The target is a TF-B3 domain-containing protein from the plant subfamily Byttnerioideae. The site is a stretch of β-strands with exposed hydrophobic side chains, bordered by loops and short helices.

Target sequence: MTLFSKPLTKSDVEKSLLIPTHSFNTLPLEEGQFFNMNVVDSAGNAWTFPCFIQQNNDEIKGPSVISVGWLKFLHNKDVRVGDTVFLYQISLDDNCTGTQFRIEVKRKIRLLGQDIWAAVDQ

Starting minibinder, 69 residues: NEKAERLLREIKDLSYEYLRSDQDIEGLKELLERLKEIREEATDSYVKRQAKMAYEFFEFMLEDMLAAQ

Backbone model:
């Protein structure tokens, strides 16, 4: 169900989120196409992230997904460089045309001498 | 349909050209105008949808770049 997780880089926070295409292996994604990723956050808010499927200049990695519209989400949730994003596929119909996703953002904090994951996107 | 194939190829080529460039604001505005023209020119529904989604993608990029100024 988890498609991917990633600690956010400065580029992810300032420009666009980069997702490996194999994270969407249940979707019929073709290079050079645009699609919209419909996500729901932990607070129940809906977001739409426009995406483009590009061929990497490294042929071994294969195509990747560039997602934009991300900055409005970051500002709304006060997300920072180093926070970890989690993307899950919600099993509505799994046919890649109306698939719903859930997004969570978590921050590692130190509490009582231990590292714990704290939710950021609430 | 030869027109539909040409317009789809143009959307793809313009998108790669911009993404592989210095990605300045002026180039982005020019890309958005061309995508709007392609969407108006297209008669095929898939081509219209791709032009629309491309426009939305780059419009978000423009908003982000303007917010970063």
């Amino acid at each position: 169900m988890t498609l991917f997780s990633k600690p956010l880089t400065k580029s992810d926070v300032e420009k666009s989120l980069l997702i490996p295409t194999h994270s969407f292996n249940t979707l019929p994604l073709e290079e050079g196409q645009f699609f919209n990723m419909n996500v729901v956050d932990s607070a129940g808010n809906a977001w739409t992230f426009p995406c483009f499927i590009q061929q990497n200049n490294d042929e071994i990695k294969g195509p990747s997904v560039i997602s934009v519209g991300w900055l409005k989400f970051l500002h709304n949730k006060d997300v920072r460089v180093g926070d970890t994003v989690f993307l899950y596929q919600i099993s509505l119909d799994d046919n890649c045309t109306g698939t719903q996703f859930r997004i969570e953002v978590k921050r590692k904090i130190r509490l009582l001498g231990q590292d714990i994951w704290a939710a950021v996107d609430q | 349909n030869e027109k539909a194939e040409r317009l789809l190829r143009e959307i793809k080529d313009l998108s790669y050209e911009y993404l592989r460039s210095d990605q300045d604001i002026e180039g982005l505005k020019e890309l958005l105008e061309r995508l709007k023209e392609i969407r108006e020119e297209a008669t095929d529904s898939y081509v219209k949808r791709q032009a629309k989604m491309a426009y939305e993608f780059f419009e978000f990029m423009l908003e982000d770049m303007l917010a970063a100024q």

Nothing here is measured in a lab: every structure and every effect is a computed prediction.

Binder helices 1 and 3 lie across target F34 and F52, with helix 1 reaching target E31 and helix 3 running past P50 toward L71 and K72. Each variant is built on the template, meaning the best design so far. Swaps always refer to the binder.

We begin with A54E, at a helix 3 alanine that rests against target F34. Predicted binding is impaired, so the alanine stays. The glutamate still meets F34, but the binder shifts and its K12 loses a salt bridge to target E31. A longer, charged side chain probably fits poorly against that ring.

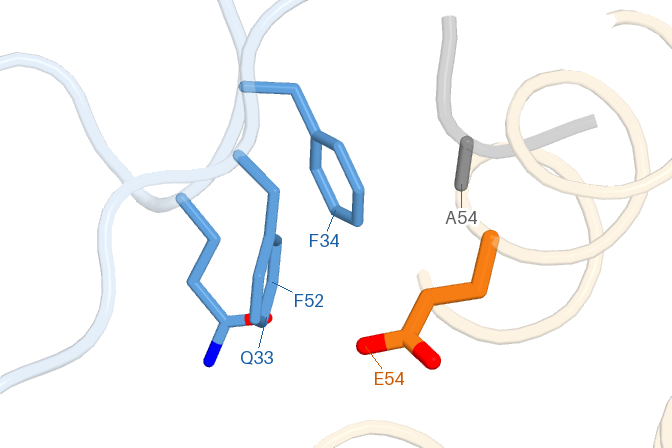
A54E, with the old side chain in gray, the new one in orange, and target Q33, F34 and F52 in blue. Dashes in these pictures mark polar contacts in a single prediction; the text goes by what most predictions agree on, which may be fewer bonds.

F60Q replaces a helix 3 ring that touches target P50, V68, G69 and K72. The prediction is an improvement, and this becomes the template. The glutamine keeps P50, V68 and G69 as neighbors. An amide may suit this spot because the target offers polar backbone here as well as hydrophobic surface.

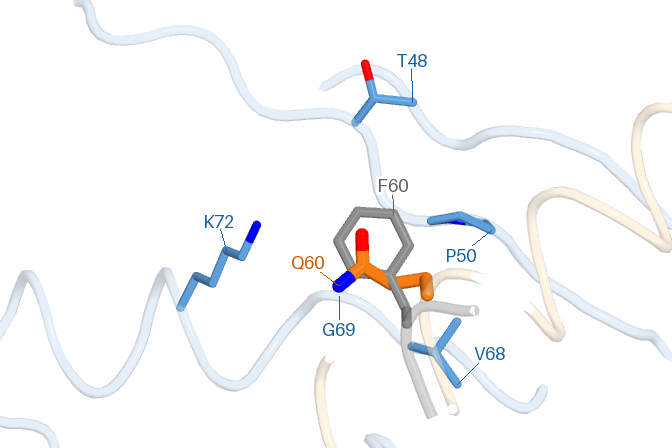
F60Q beside target P50, V68, G69 and K72.

Q50N and D64H come together on helix 3. The old glutamine hydrogen-bonds to the backbone of target F34, while the aspartate bonds to that of G69 and touches L71. This variant is predicted to bind better, and both swaps carry forward. The shorter asparagine keeps the F34 bond, and the histidine lies against target E14 and L71. Its ring may cover that edge better, though neither swap is tested alone.

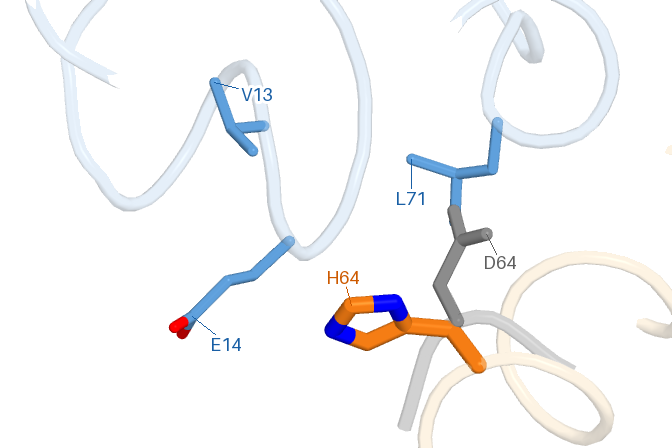
D64H near target V13, E14 and L71, with the old binder laid onto the new pose.

Y46R and M53I, also on helix 3, replace a tyrosine hydrogen-bonded to target Q33 and a methionine lying over F34, F35 and N36. The pair strengthens modelled binding and joins the template. The arginine finds no lasting partner, but the isoleucine keeps the methionine's contacts and adds target P50, which binder E56 now meets too. Snugger packing plausibly outweighs the lost bond, although the credit cannot be divided.

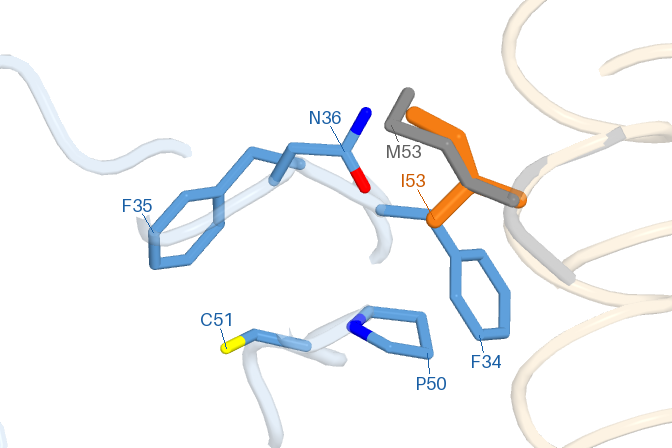
M53I against target F34, F35, N36 and P50.

Consider R49E with I53G. The arginine only grazes target N36, while the isoleucine spans F34 to N36 and P50. Computed affinity is lowered, and the template stands. The glutamate makes no stable contact, and the glycine hardly reaches target F34 and P50. Lost packing is the likely cost, perhaps compounded by glycine's tendency to loosen a helix.

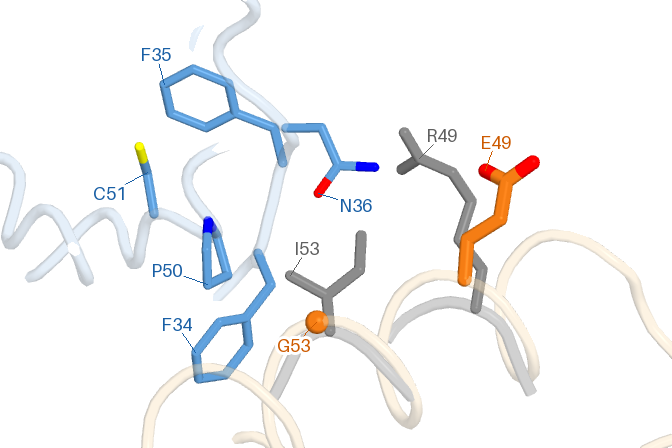
I53G and R49E with target F34, F35, N36 and P50.

A54V adds two methyl groups to the alanine facing target F34. The predicted effect on binding is strongly unfavorable. The valine still touches F34, but over on helix 1, binder K12 and Y16 both lose target E31. Since valine is uncharged, this points to size: extra bulk here seems to keep the two helices from seating together.

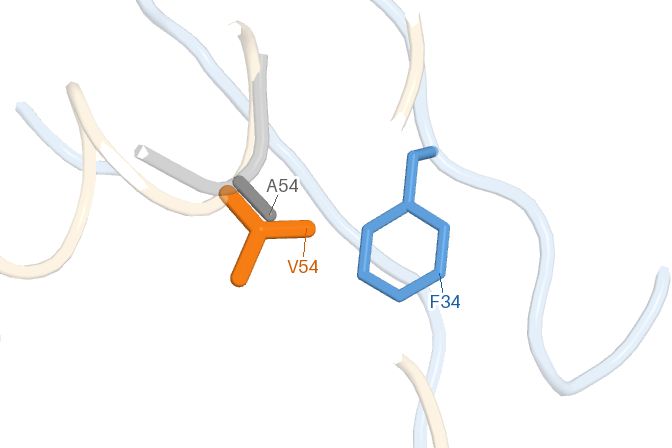
A54V next to target F34.

Q60V is paired with A67L near the end of helix 3. In the current template, the glutamine hydrogen-bonds to the backbone of target G69, L71 and K72, whereas the alanine has no regular partner. Binding is impaired in the prediction. The valine touches only target L71, and the leucine picks up nothing. A valine side chain cannot make those hydrogen bonds, which probably explains the decline.

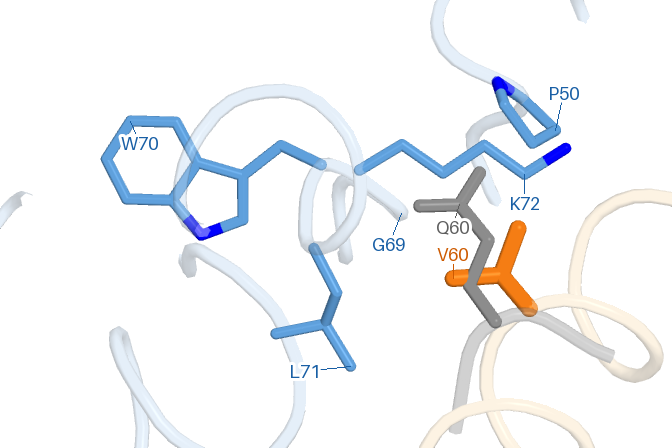
Q60V with target G69, W70, L71 and K72.

On helix 1, I11M and S15V change two residues that touch target F34, the serine also meeting F52. The computed result is a wash, so neither is kept. The methionine drifts off the target, while the valine holds both rings. Binder position 15 apparently accepts a small side chain of either polarity, unless the swaps offset each other.

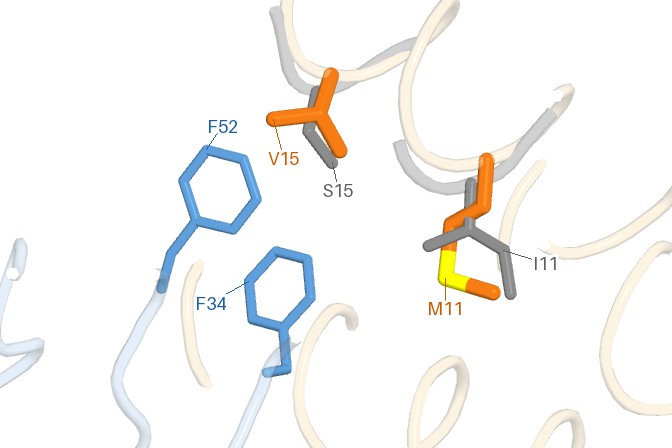
S15V and I11M beside target F34 and F52.

D22P and N50Q alter a loop aspartate with no settled target contact and the asparagine that now bonds to target Q33 and the F34 backbone. This variant is expected to bind about the same, and the template is unchanged. The proline also stays clear. The glutamine gives up Q33 but keeps the backbone bond and leans on F34, so either amide seems serviceable.

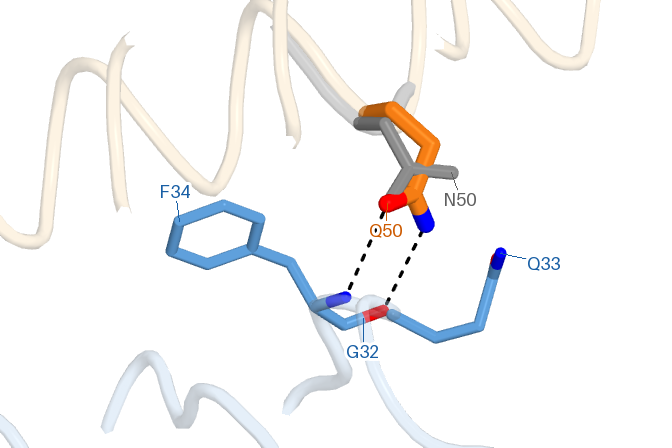
N50Q with target G32, Q33 and F34.

L19S and M61D replace a helix 1 leucine resting on target F52 and a helix 3 methionine lying along target K15. Together they greatly weaken predicted binding. The serine merely skims target F52 and Q54, the aspartate skims K15 and L71, and binder K12 and Y16 lose their bonds to E31. Short polar side chains probably leave this space underfilled, though either swap could dominate.

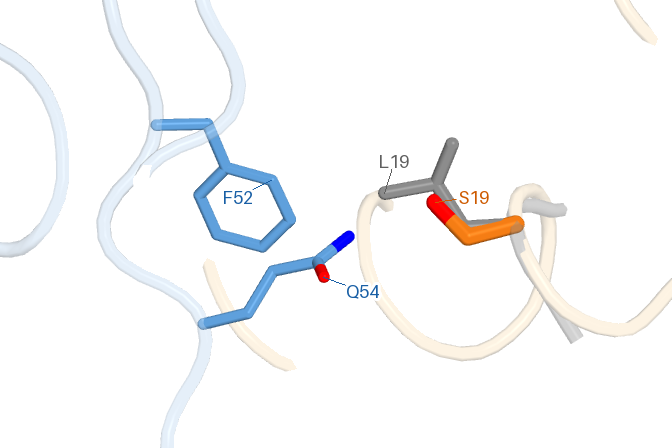
L19S near target F52 and Q54.

Take N50E with H64Y. The asparagine bonds to target Q33 and the F34 backbone; the histidine sits among E14, L71 and H75, hydrogen-bonding to the last. Modelled affinity falls sharply. The glutamate disengages, and the tyrosine retains only target L71. Glutamate lacks the amide's hydrogen-bond donor and tyrosine may be too long for the histidine's niche, so both ends of the helix 3 contact plausibly suffer.

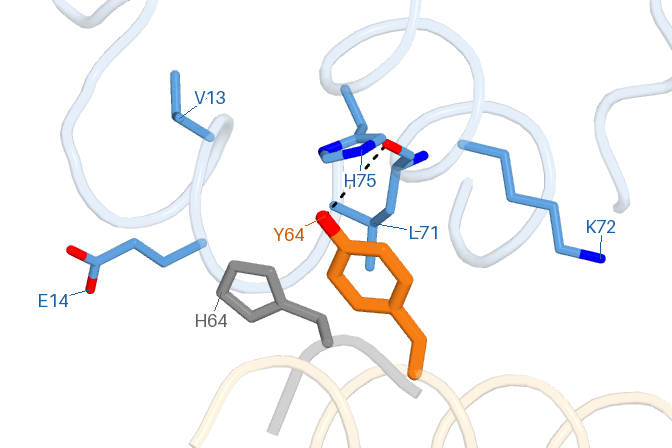
H64Y among target E14, L71, K72 and H75.

N50W and Q60E change both amides that bond to the target backbone, one at F34 and the other at G69, L71 and K72. Their computed effect is very unfavorable. The tryptophan lies across target G32 to F34 without hydrogen bonding, and the glutamate keeps the L71 and K72 bonds but loses G69. Helix 1 also loses its bonds to target E31. The ring's bulk and glutamate's inability to donate a hydrogen bond are both plausible causes.

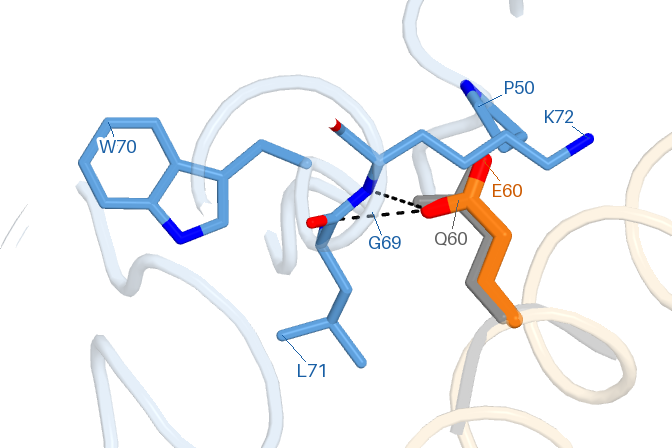
Q60E beside target G69, W70, L71 and K72.

K12H comes with N50S. The lysine forms the salt bridge to target E31 and touches G32, while the asparagine holds Q33 and the F34 backbone. Binding is predicted to be impaired. The histidine turns to target Q33 and F52, and the serine scarcely reaches F34. Binder Y16 loses target E31, and although binder R49 picks it up, the new bridge apparently does not repay the losses.

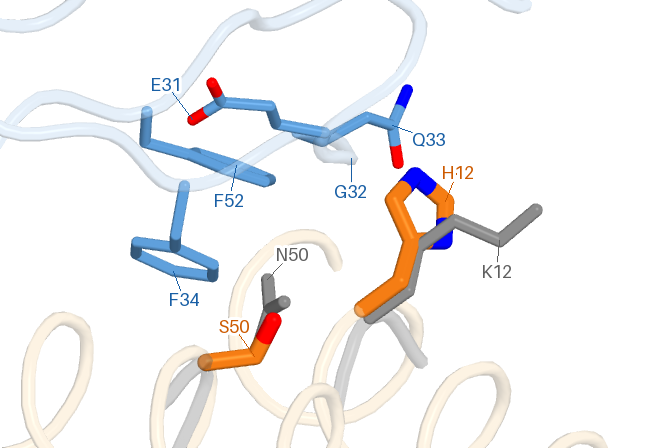
K12H and N50S with target E31, Q33, F34 and F52.

Q23S and A54I replace a loop glutamine hydrogen-bonded to target K15 and the alanine against F34. The prediction is a large impairment. The serine lets go of the target. The isoleucine reaches both F34 and F52, yet binder S15 comes off F34 and the helix 1 bonds to target E31 break. The resemblance to A54V suggests crowding, with the lost loop bond possibly adding to it.

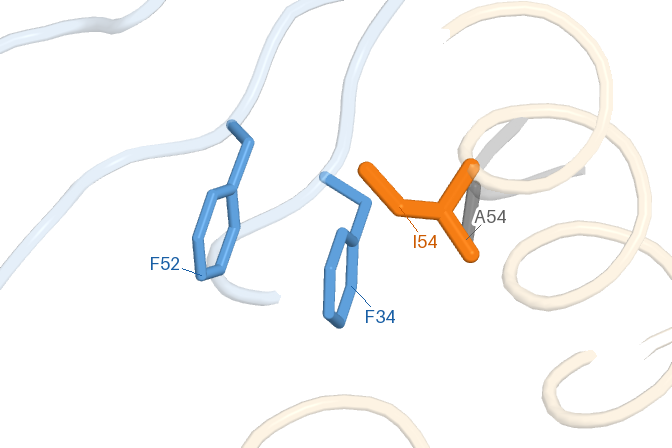
A54I with target F34 and F52.

R20N and R49Q remove two arginines, the first touching target N57 from helix 1 and the second brushing N36 from helix 3. In the model this variant binds about as well as the template, which stays. The asparagine loses N57, and the glutamine still brushes N36. These peripheral contacts seem to contribute little.

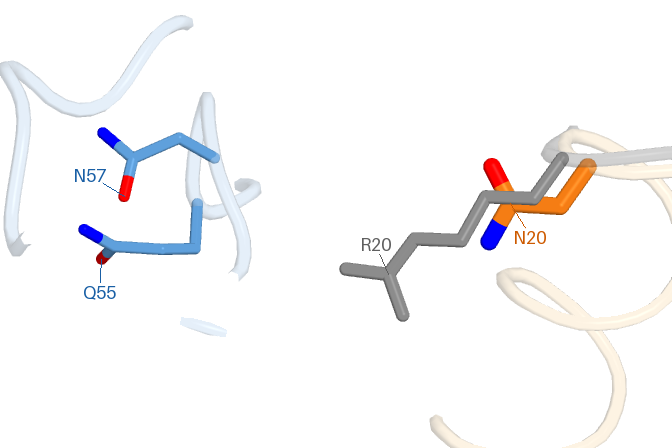
R20N near target Q55 and N57.

I53V and Q60Y change the isoleucine over target F34, F35, N36 and P50, and the glutamine bonded to the backbone around L71. The pair weakens computed binding severely. The valine keeps all the isoleucine's neighbors, whereas the tyrosine rests on target P50 and K72 with none of the backbone bonds. That makes the tyrosine the likelier cause, in line with the earlier preference for glutamine over phenylalanine.

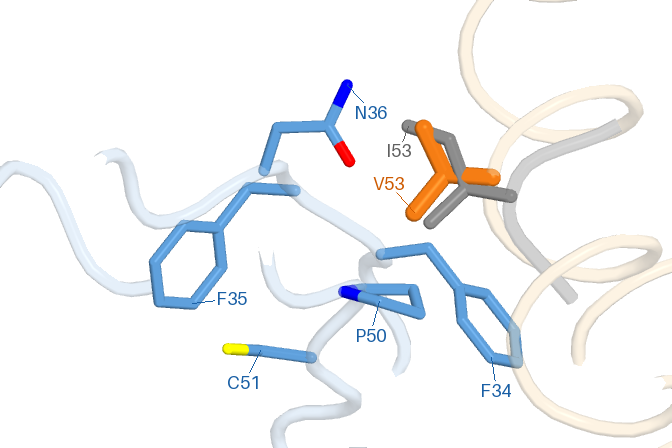
I53V beside target F34, F35, N36 and P50.

Now consider A54L with E56V, where the alanine touches target F34 and the glutamate touches P50. Predicted affinity is much lower. The valine keeps P50 and the leucine meets both F34 and F52, but binder S15 loses both rings and binder K12 its salt bridge. Once again, a larger residue at position 54 appears to gain contact at the expense of helix 1.

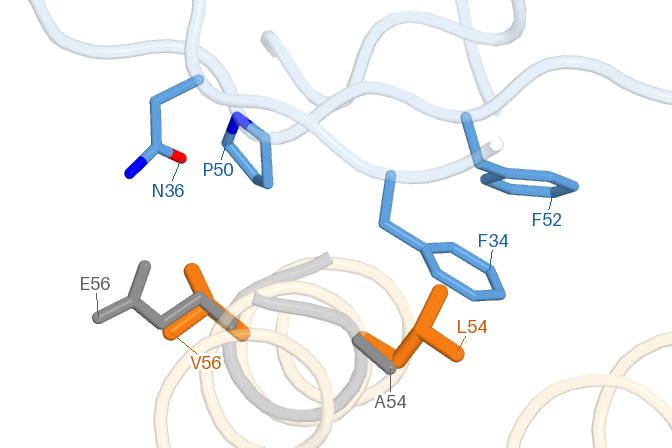
A54L and E56V with target F34, N36, P50 and F52.

I53V alone trims a methyl group from the side chain covering target F34, F35, N36 and P50. The predicted effect is essentially null, and the isoleucine stays. The valine reaches the same residues, and only the touch between binder R20 and target N57 disappears. Valine seems large enough here, which points to Q60Y as the source of the earlier pair's steep drop.

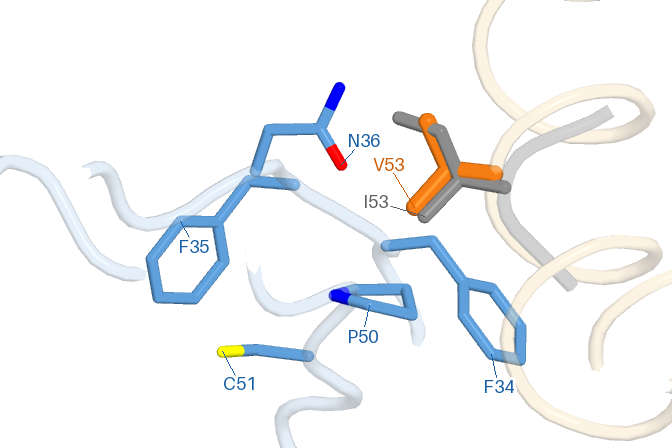
I53V with target F34, F35, N36, P50 and C51.

The best design is therefore the template carrying Y46R, Q50N, M53I, F60Q and D64H. It is predicted to bind far better than the start, with a confidently modelled interface.

Final sequence: NEKAERLLREIKDLSYEYLRSDQDIEGLKELLERLKEIREEATDSRVKRNAKIAYEFFEQMLEHMLAAQ

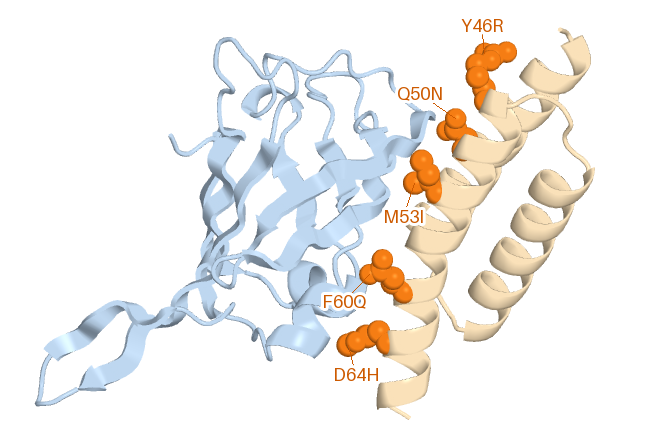
The final complex, with the target in pale blue, the binder in pale orange, and side chains that differ from the start as orange spheres.

The predictions favor a binder that fits closely around target F34 and F52. Binder I11, S15, Y16 and L19 cover this patch from helix 1, and I53, A54, F57 and F58 from helix 3. Position 54 does best small: every variant with something larger than alanine fares worse and disturbs helix 1. Position 53 suits a branched hydrophobic residue, either isoleucine or valine.

Around that center, the models favor well-placed polar groups. These are binder K12 and Y16 on target E31, an amide at binder position 50 for the F34 backbone, and glutamine at 60 for the backbone of target G69, L71 and K72. Histidine at binder position 64 fits beside target E14, L71 and H75, though its evidence comes only from paired swaps. Binder positions 20, 22 and 49 look comparatively free.

The predictions argue most clearly against bulk at binder position 54 and aromatic rings at 60. With the caution due to paired swaps, they also disfavor glycine at 53, short polar residues at 19 and 61, and giving up the amides at 50 and 60.